Substitutions in a minibinder against the putative HNH nuclease YajD

The target was the putative HNH nuclease YajD from Lactobacillaceae.

Target sequence: MSYHSKHRQQVHECGEPLCHAIVPISERYCAKHQSQHEAEWQAKKDAYHKSKLARAIKAQQAKQYDQTERDPESVAFYHSKQWQAVRDYVYARDLATCQSCGNVVQDRKIIDHIIPRRLCSPQEALDSANLWTLCYRCHYRKTKLEQIISQQPSGDNKLKHLGKKWWTKVLKEKKQ

Starting binder sequence: QPPSSPSAEEAMDAFYDLALELLELLEDFDEDDEDEDGESPEERLEEAERALSEMDEAWAEFERAMASQ

Backbone model:
Amino acid sequence: MSYHSKHRQQVHECGEPLCHAIVPISERYCAKHQSQHEAEWQAKKDAYHKSKLARAIKAQQAKQYDQTERDPESVAFYHSKQWQAVRDYVYARDLATCQSCGNVVQDRKIIDHIIPRRLCSPQEALDSANLWTLCYRCHYRKTKLEQIISQQPSGDNKLKHLGKKWWTKVLKEKKQ
Amino acid sequence: QPPSSPSAEEAMDAFYDLALELLELLEDFDEDDEDEDGESPEERLEEAERALSEMDEAWAEFERAMASQ
């Protein structure tokens, strides 16, 4: 392909206001303005990742991982005979079906604490009324919103007041 | 003229609406999409921060309404 064939391509002006550079129809901007738009987009993404909100979510995710995987009490709880019995009971009670979206759970058995376990007494942590089956997507969405709420003033108190009905509505509904 | 204060139910509905909005906004950030018809990432971040603040306000109104029952 010779470079003269580029002069036979369909062309238009650069999409940037007041720019008159001529570019192939396949390009929206000239090289200068393409670089500027890419830099602006990257700067906006960087600002989000540096935001107070994004950092709070990431910190809470790391904290939850440490509490679940590295805390000896949590490890003992999830390996206990009592937990495994109630987990299996709840899974059967829920017919292996996500109690938020209604889809049959096909991957792993996720039994979620409606009020997070860290906020429960030992009795509440094993109470089947505080447990439900969620699919991976609904569990991920609940965990993310829990992390956000926990960062608010009195966030843990808010979480204790949010029951199954409230969570079902929030997790089931999709953006229109 | 707007009411002087919301009921407990109205305050909880506001908290729900804001939580859903926030969940949606955060999912958009995770997908890293540029949407010519939608808001920029900066605008979405500003909306998310505002929604977070308004959620706390809605909860405060819920508590006030519950205390007056």

None of these binders was made or assayed, so all structures and binding effects are predictions.

The first candidate carried Glu24Asn, in the binder's first helix, where the glutamate lay against target Lys175. The substitution was predicted to be harmless, and the starting design remained the parent. Asparagine kept the same contact, suggesting that it did not depend on a negative charge.

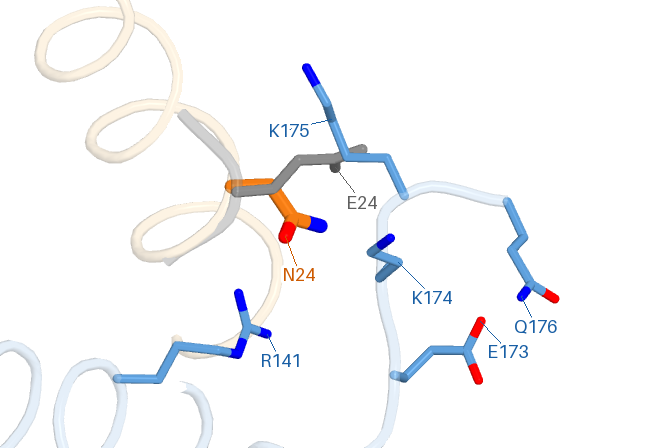
Glu24Asn near target Arg141, Glu173 and Lys175, with the old side chain gray, the new one orange and target residues blue. These views use one predicted model apiece and draw its polar contacts as dashes; the description keeps to bonds found in a majority of the models.

Tyr16Gly removed a first-helix ring that rested on target Trp166, Lys169 and Val170 and hydrogen-bonded to Glu173. This was predicted to be advantageous, and the candidate became the parent. Glycine only grazed Trp166 and Val170, but the binder shifted, its Asp13 forming a salt bridge with target Lys169 while its Trp59 left target Leu162. The bulky tyrosine may have prevented a better overall fit.

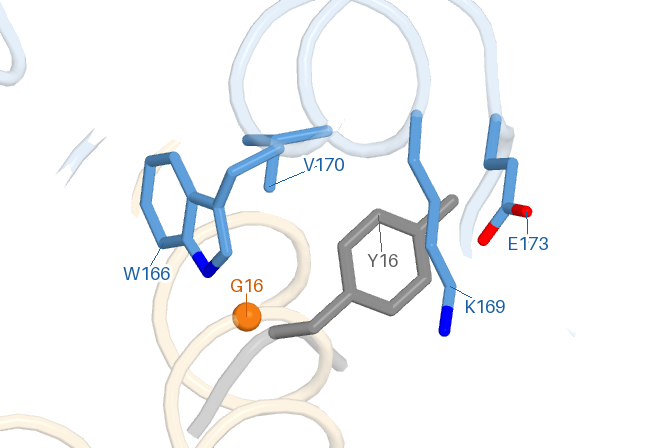
Tyr16Gly with target Trp166, Lys169, Val170 and Glu173.

In the loop between the binder's helices, Glu31Asn replaced a residue that just brushed target Trp41. The change was predicted to be tolerated, and the parent was kept. Asparagine found no lasting partner, and although the binder moved, the glutamate had probably contributed little.

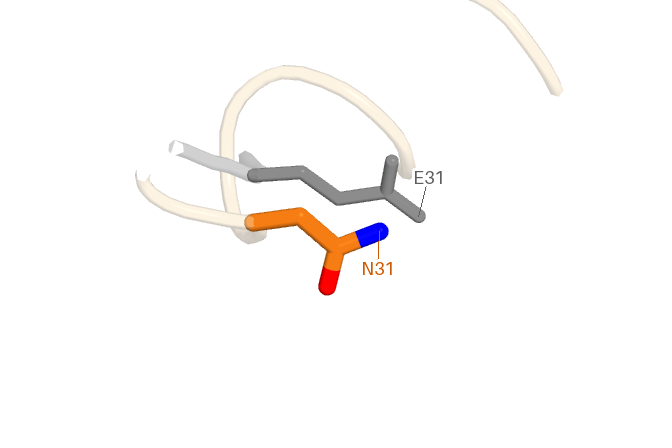
Glu31Asn, with no target residue close enough to be drawn.

Leu26Tyr altered a first-helix residue that sat against target Ile148. The prediction was that it would be harmful, so it was dropped. Tyrosine reached target Ile57 and Lys144, hydrogen-bonding to the latter, but the binder shifted and its Ala19, Leu20 and Glu27 lost contacts. The site seemed to suit leucine's compact, branched shape.

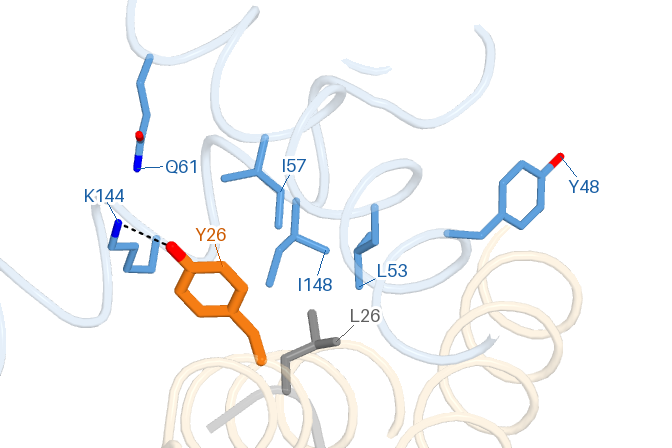
Leu26Tyr with target Tyr48, Leu53, Ile57, Lys144 and Ile148.

In the second helix, Asp56Ser replaced a side chain that touched target Pro153 and formed a salt bridge with Lys158. It was predicted to be harmless, leaving the parent unchanged. In a shifted pose, serine hydrogen-bonded to target Gln152, perhaps compensating for the lost charge pair.

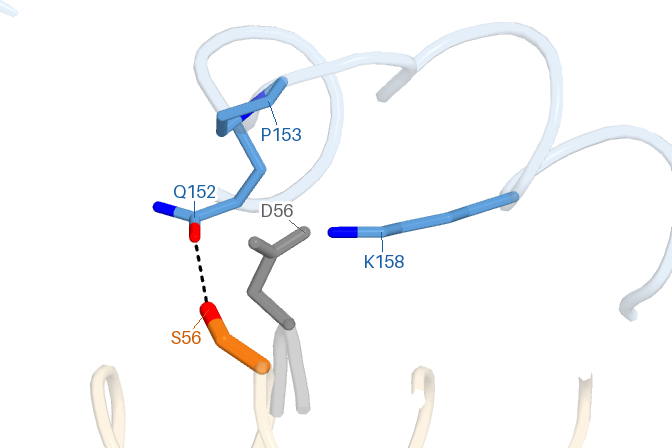
Asp56Ser with target Gln152, Pro153 and Lys158.

Gly38Met added a side chain at a loop position with no persistent target contact. Predicted to be helpful, it joined Tyr16Gly in a new parent. Methionine lay against target Trp41, and as the binder repositioned, its Asp35 also met that residue and its Asp32 made a backbone hydrogen bond to it. Covering the indole ring with a flexible, nonpolar chain probably outweighed the contacts lost by binder Leu26 and Glu27.

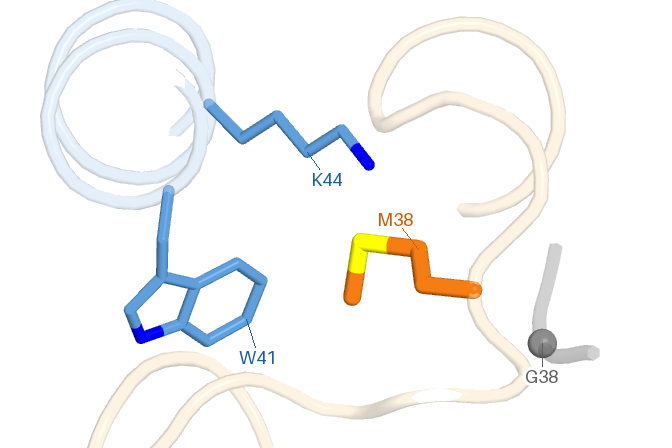
Gly38Met with target Trp41 and Lys44, the old binder superimposed on the new pose.

Trp59Glu exchanged a second-helix ring that lay against target Lys158 and His161 for an acid. This was predicted to be severely damaging and was rejected. No reliable binding arrangement emerged, so new contacts could not be assigned. Glutamate might in principle pair with lysine, but the site apparently needed a broad surface for the lysine chain and histidine ring to rest on.

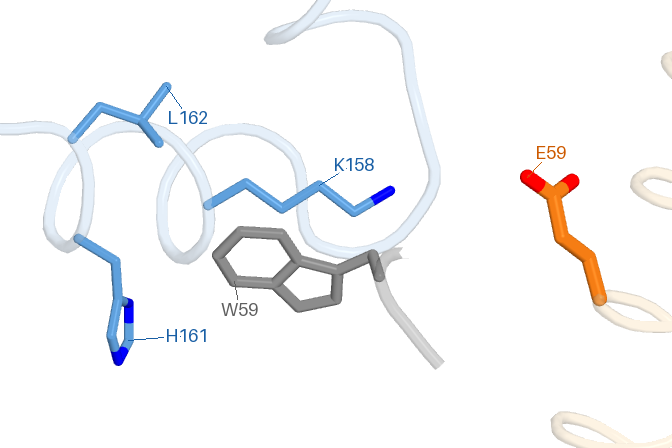
Trp59Glu with target Lys158, His161 and Leu162, the variant superimposed on the earlier design's pose.

Asp30Glu lengthened a first-helix acid that hydrogen-bonded to target Tyr140 and formed a salt bridge with Lys144. The longer residue was predicted to be tolerated but did not displace the parent. It kept the salt bridge, made a backbone hydrogen bond with Tyr140 and added packing and a hydrogen bond at target Tyr48. Either acid seemed able to serve the lysine.

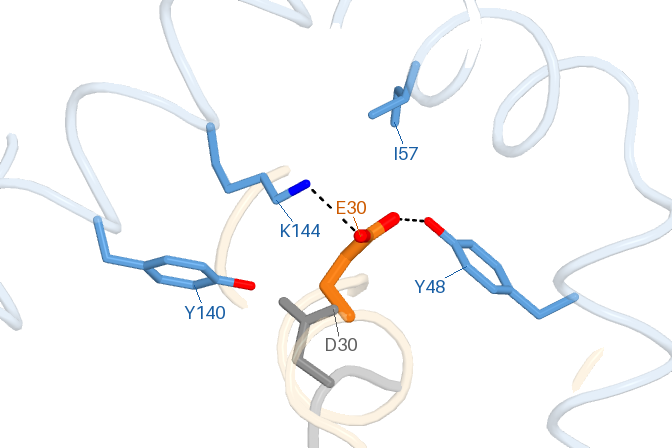
Asp30Glu with target Tyr48, Ile57, Tyr140 and Lys144.

The neighboring binder residue, which rested on target Tyr48, was changed by Phe29Leu. This candidate was set aside because the substitution was predicted to be harmful. Leucine still touched Tyr48, but probably matched the tyrosine less well than a flat, nonpolar ring did.

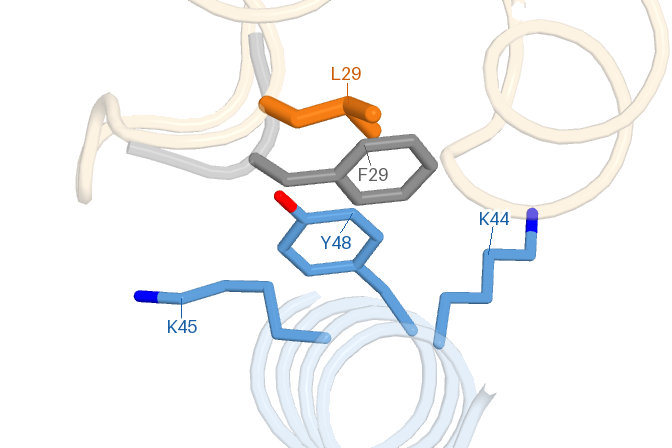
Phe29Leu with target Lys44, Lys45 and Tyr48.

Leu22Val shortened a first-helix side chain in contact with target Ile148. The substitution was predicted to be harmless, and the parent stood. Valine still reached Ile148, and binder Leu23 now did too, suggesting that a smaller aliphatic residue sufficed.

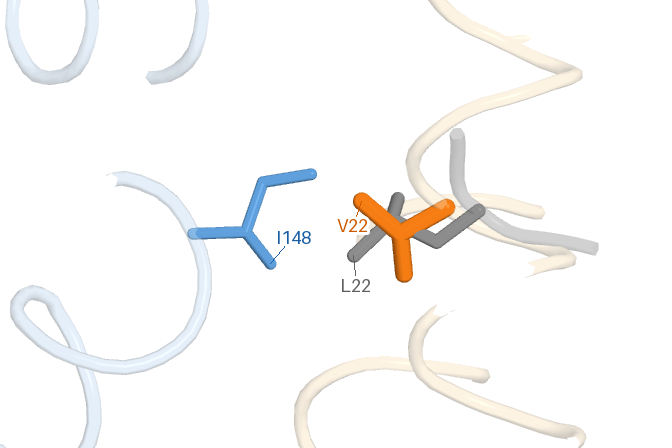
Leu22Val with target Ile148.

With Leu45Tyr, an aromatic residue replaced the second-helix leucine that met target Tyr48 and Ser51. It was predicted to be very damaging and was discarded. Tyrosine had the same partners, but binder Asp32 and Asp35 lost target Trp41, and binder Glu36 lost target Arg28. The larger ring may have pushed the loop away.

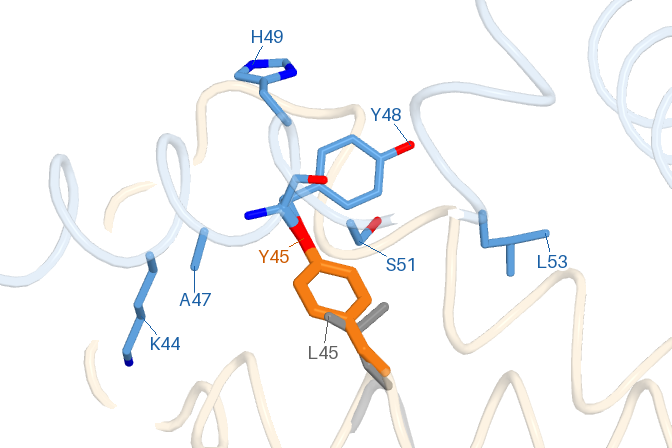
Leu45Tyr with target Lys44, Ala47, Tyr48, Ser51 and Leu53.

Glu42Trp, in the same helix, enlarged a residue that only skimmed target Ala47. The added bulk was predicted to be harmful and was not carried forward. Tryptophan lay against target Lys44 and Ala47, yet binder Asp32 and Asp35 again parted from target Trp41. The local gain apparently cost more elsewhere.

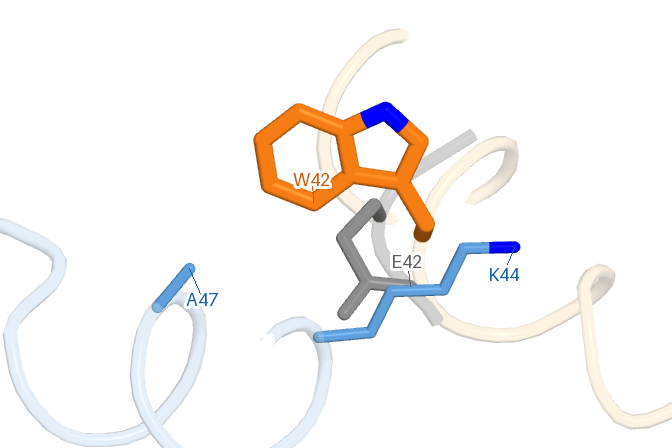
Glu42Trp with target Lys44 and Ala47, the old binder superimposed on the new pose.

Asp28Met changed a first-helix residue with only a glancing contact to target Trp41. It was predicted to be damaging, so the parent stayed. Methionine found no regular partner, and the binder's loop lost contacts with target Trp41 and Arg28. The aspartate may have supported the loop's shape, although the contacts did not establish this.

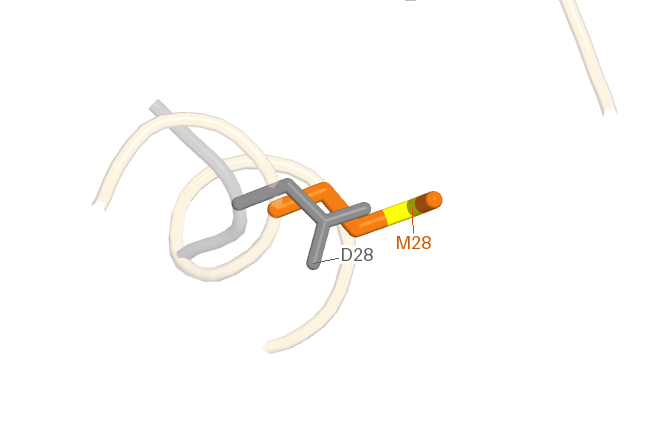
Asp28Met, with no target residue close enough to be drawn.

Within the loop, Asp33Ala trimmed another residue at the fringe of target Trp41. This too was predicted to be harmful and was left behind. Alanine remained at the fringe, while binder Asp32 traded its backbone hydrogen bond with Trp41 for a salt bridge with target Lys45. The effect was probably indirect, acting through the loop's conformation.

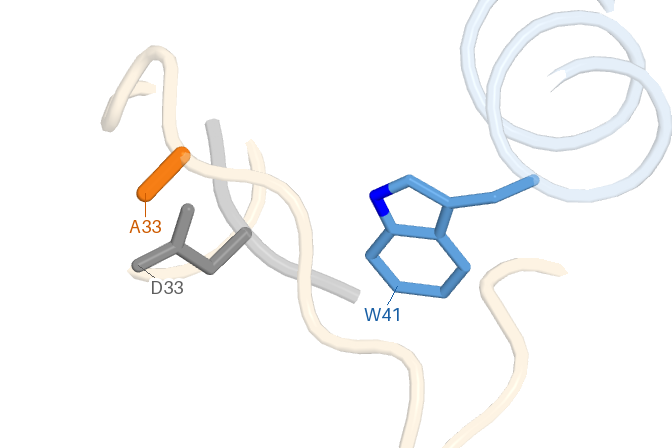
Asp33Ala with target Trp41.

Phe29His returned to the binder ring that rested on target Tyr48. The substitution was predicted to be strongly harmful, and phenylalanine was retained. Histidine held no stable contact with the target, and binder Leu26 lost target Leu53. Together with the leucine candidate, this suggested that nonpolar character mattered most here and that a phenyl ring supplied it best.

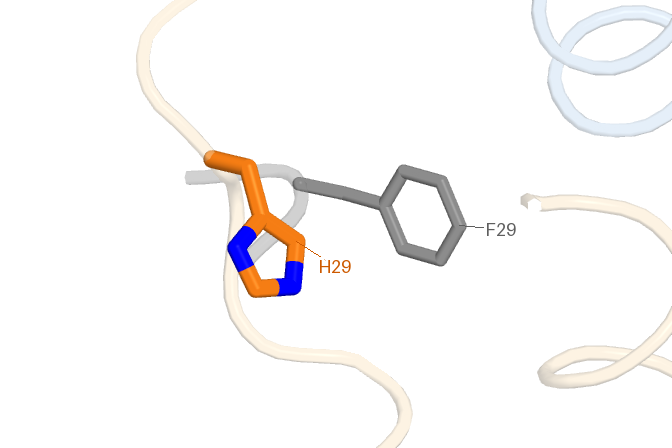
Phe29His, with the old binder superimposed on the new pose and no target residue close enough to be drawn.

Leu26Met placed an unbranched chain at a first-helix position that, in the current parent, touched target Leu53. Though chemically conservative, it was predicted to be highly damaging and was not adopted. Methionine met target Ile57 and Ile148, the binder shifted, and its Asp30 lost the hydrogen bond to target Tyr140. As with tyrosine, a longer side chain seemed to unseat the helix.

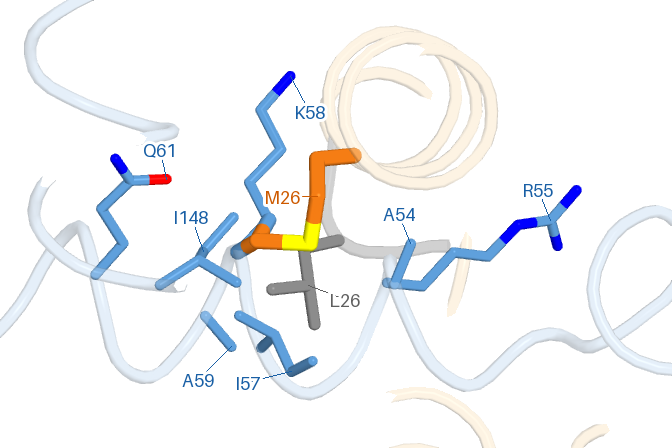
Leu26Met with target Ala54, Ile57, Lys58, Gln61 and Ile148, the old binder superimposed on the new pose.

Leu52Asn made polar a second-helix residue that lay against target Gln152 and shared a backbone hydrogen bond with it. The change was predicted to be advantageous and was kept. Asparagine preserved that bond, added hydrogen bonds to target Gln151 and Gln152, and touched Leu53, while binder Leu23 and Leu26 settled onto target Ile148. An amide, able to donate and accept hydrogen bonds, probably suited the glutamines better than a hydrocarbon did.

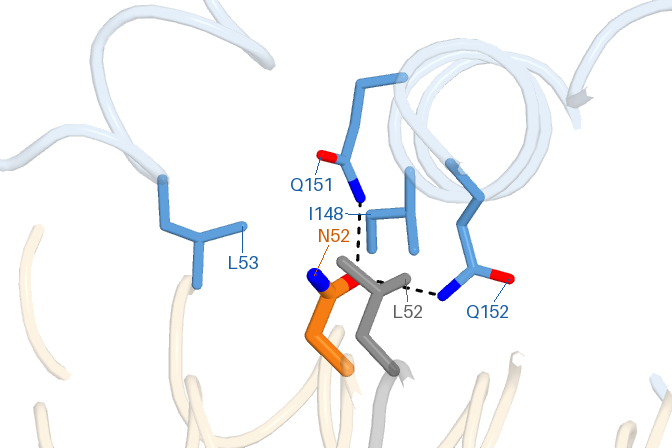
Leu52Asn with target Leu53, Ile148, Gln151 and Gln152.

The best design was therefore Tyr16Gly/Gly38Met/Leu52Asn, predicted to be a large improvement on the start, with a confidently modelled interface.

Final binder sequence: QPPSSPSAEEAMDAFGDLALELLELLEDFDEDDEDEDMESPEERLEEAERANSEMDEAWAEFERAMASQ

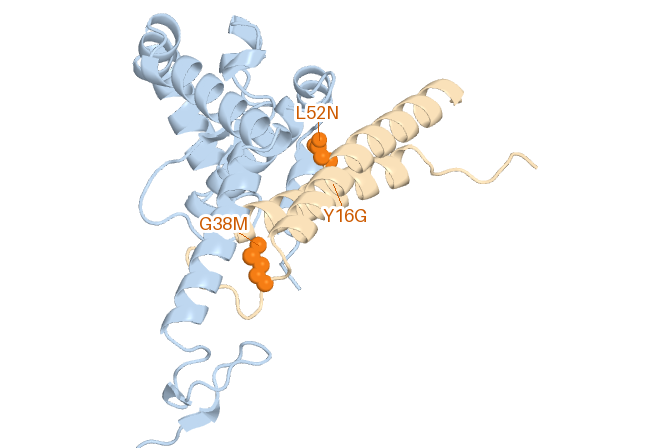
The final complex, with the target pale blue, the binder pale orange and the side chains that differ from the start as orange spheres.

For this target, the predictions favored nonpolar side chains of particular shapes at the main binder positions: Phe29 and Leu45 against target Tyr48, Leu26 among target Tyr48, Ile57 and Ile148, and Trp59 against target Lys158, His161 and Leu162. They also favored glycine over tyrosine at binder position 16, methionine at 38 to cover target Trp41, and asparagine at 52 to hydrogen-bond with target Gln151 and Gln152. Binder positions 22, 24, 30, 31 and 56 each accepted the alternative tried.

The predictions argued against longer or bulkier residues at binder positions 26, 42 and 45, a smaller or more polar one at 29, and an acid at 59. They also favored keeping binder Asp28 and Asp33, even though these hardly touched the target. An added contact tended to be helpful only when the rest of the binder could still fit around it.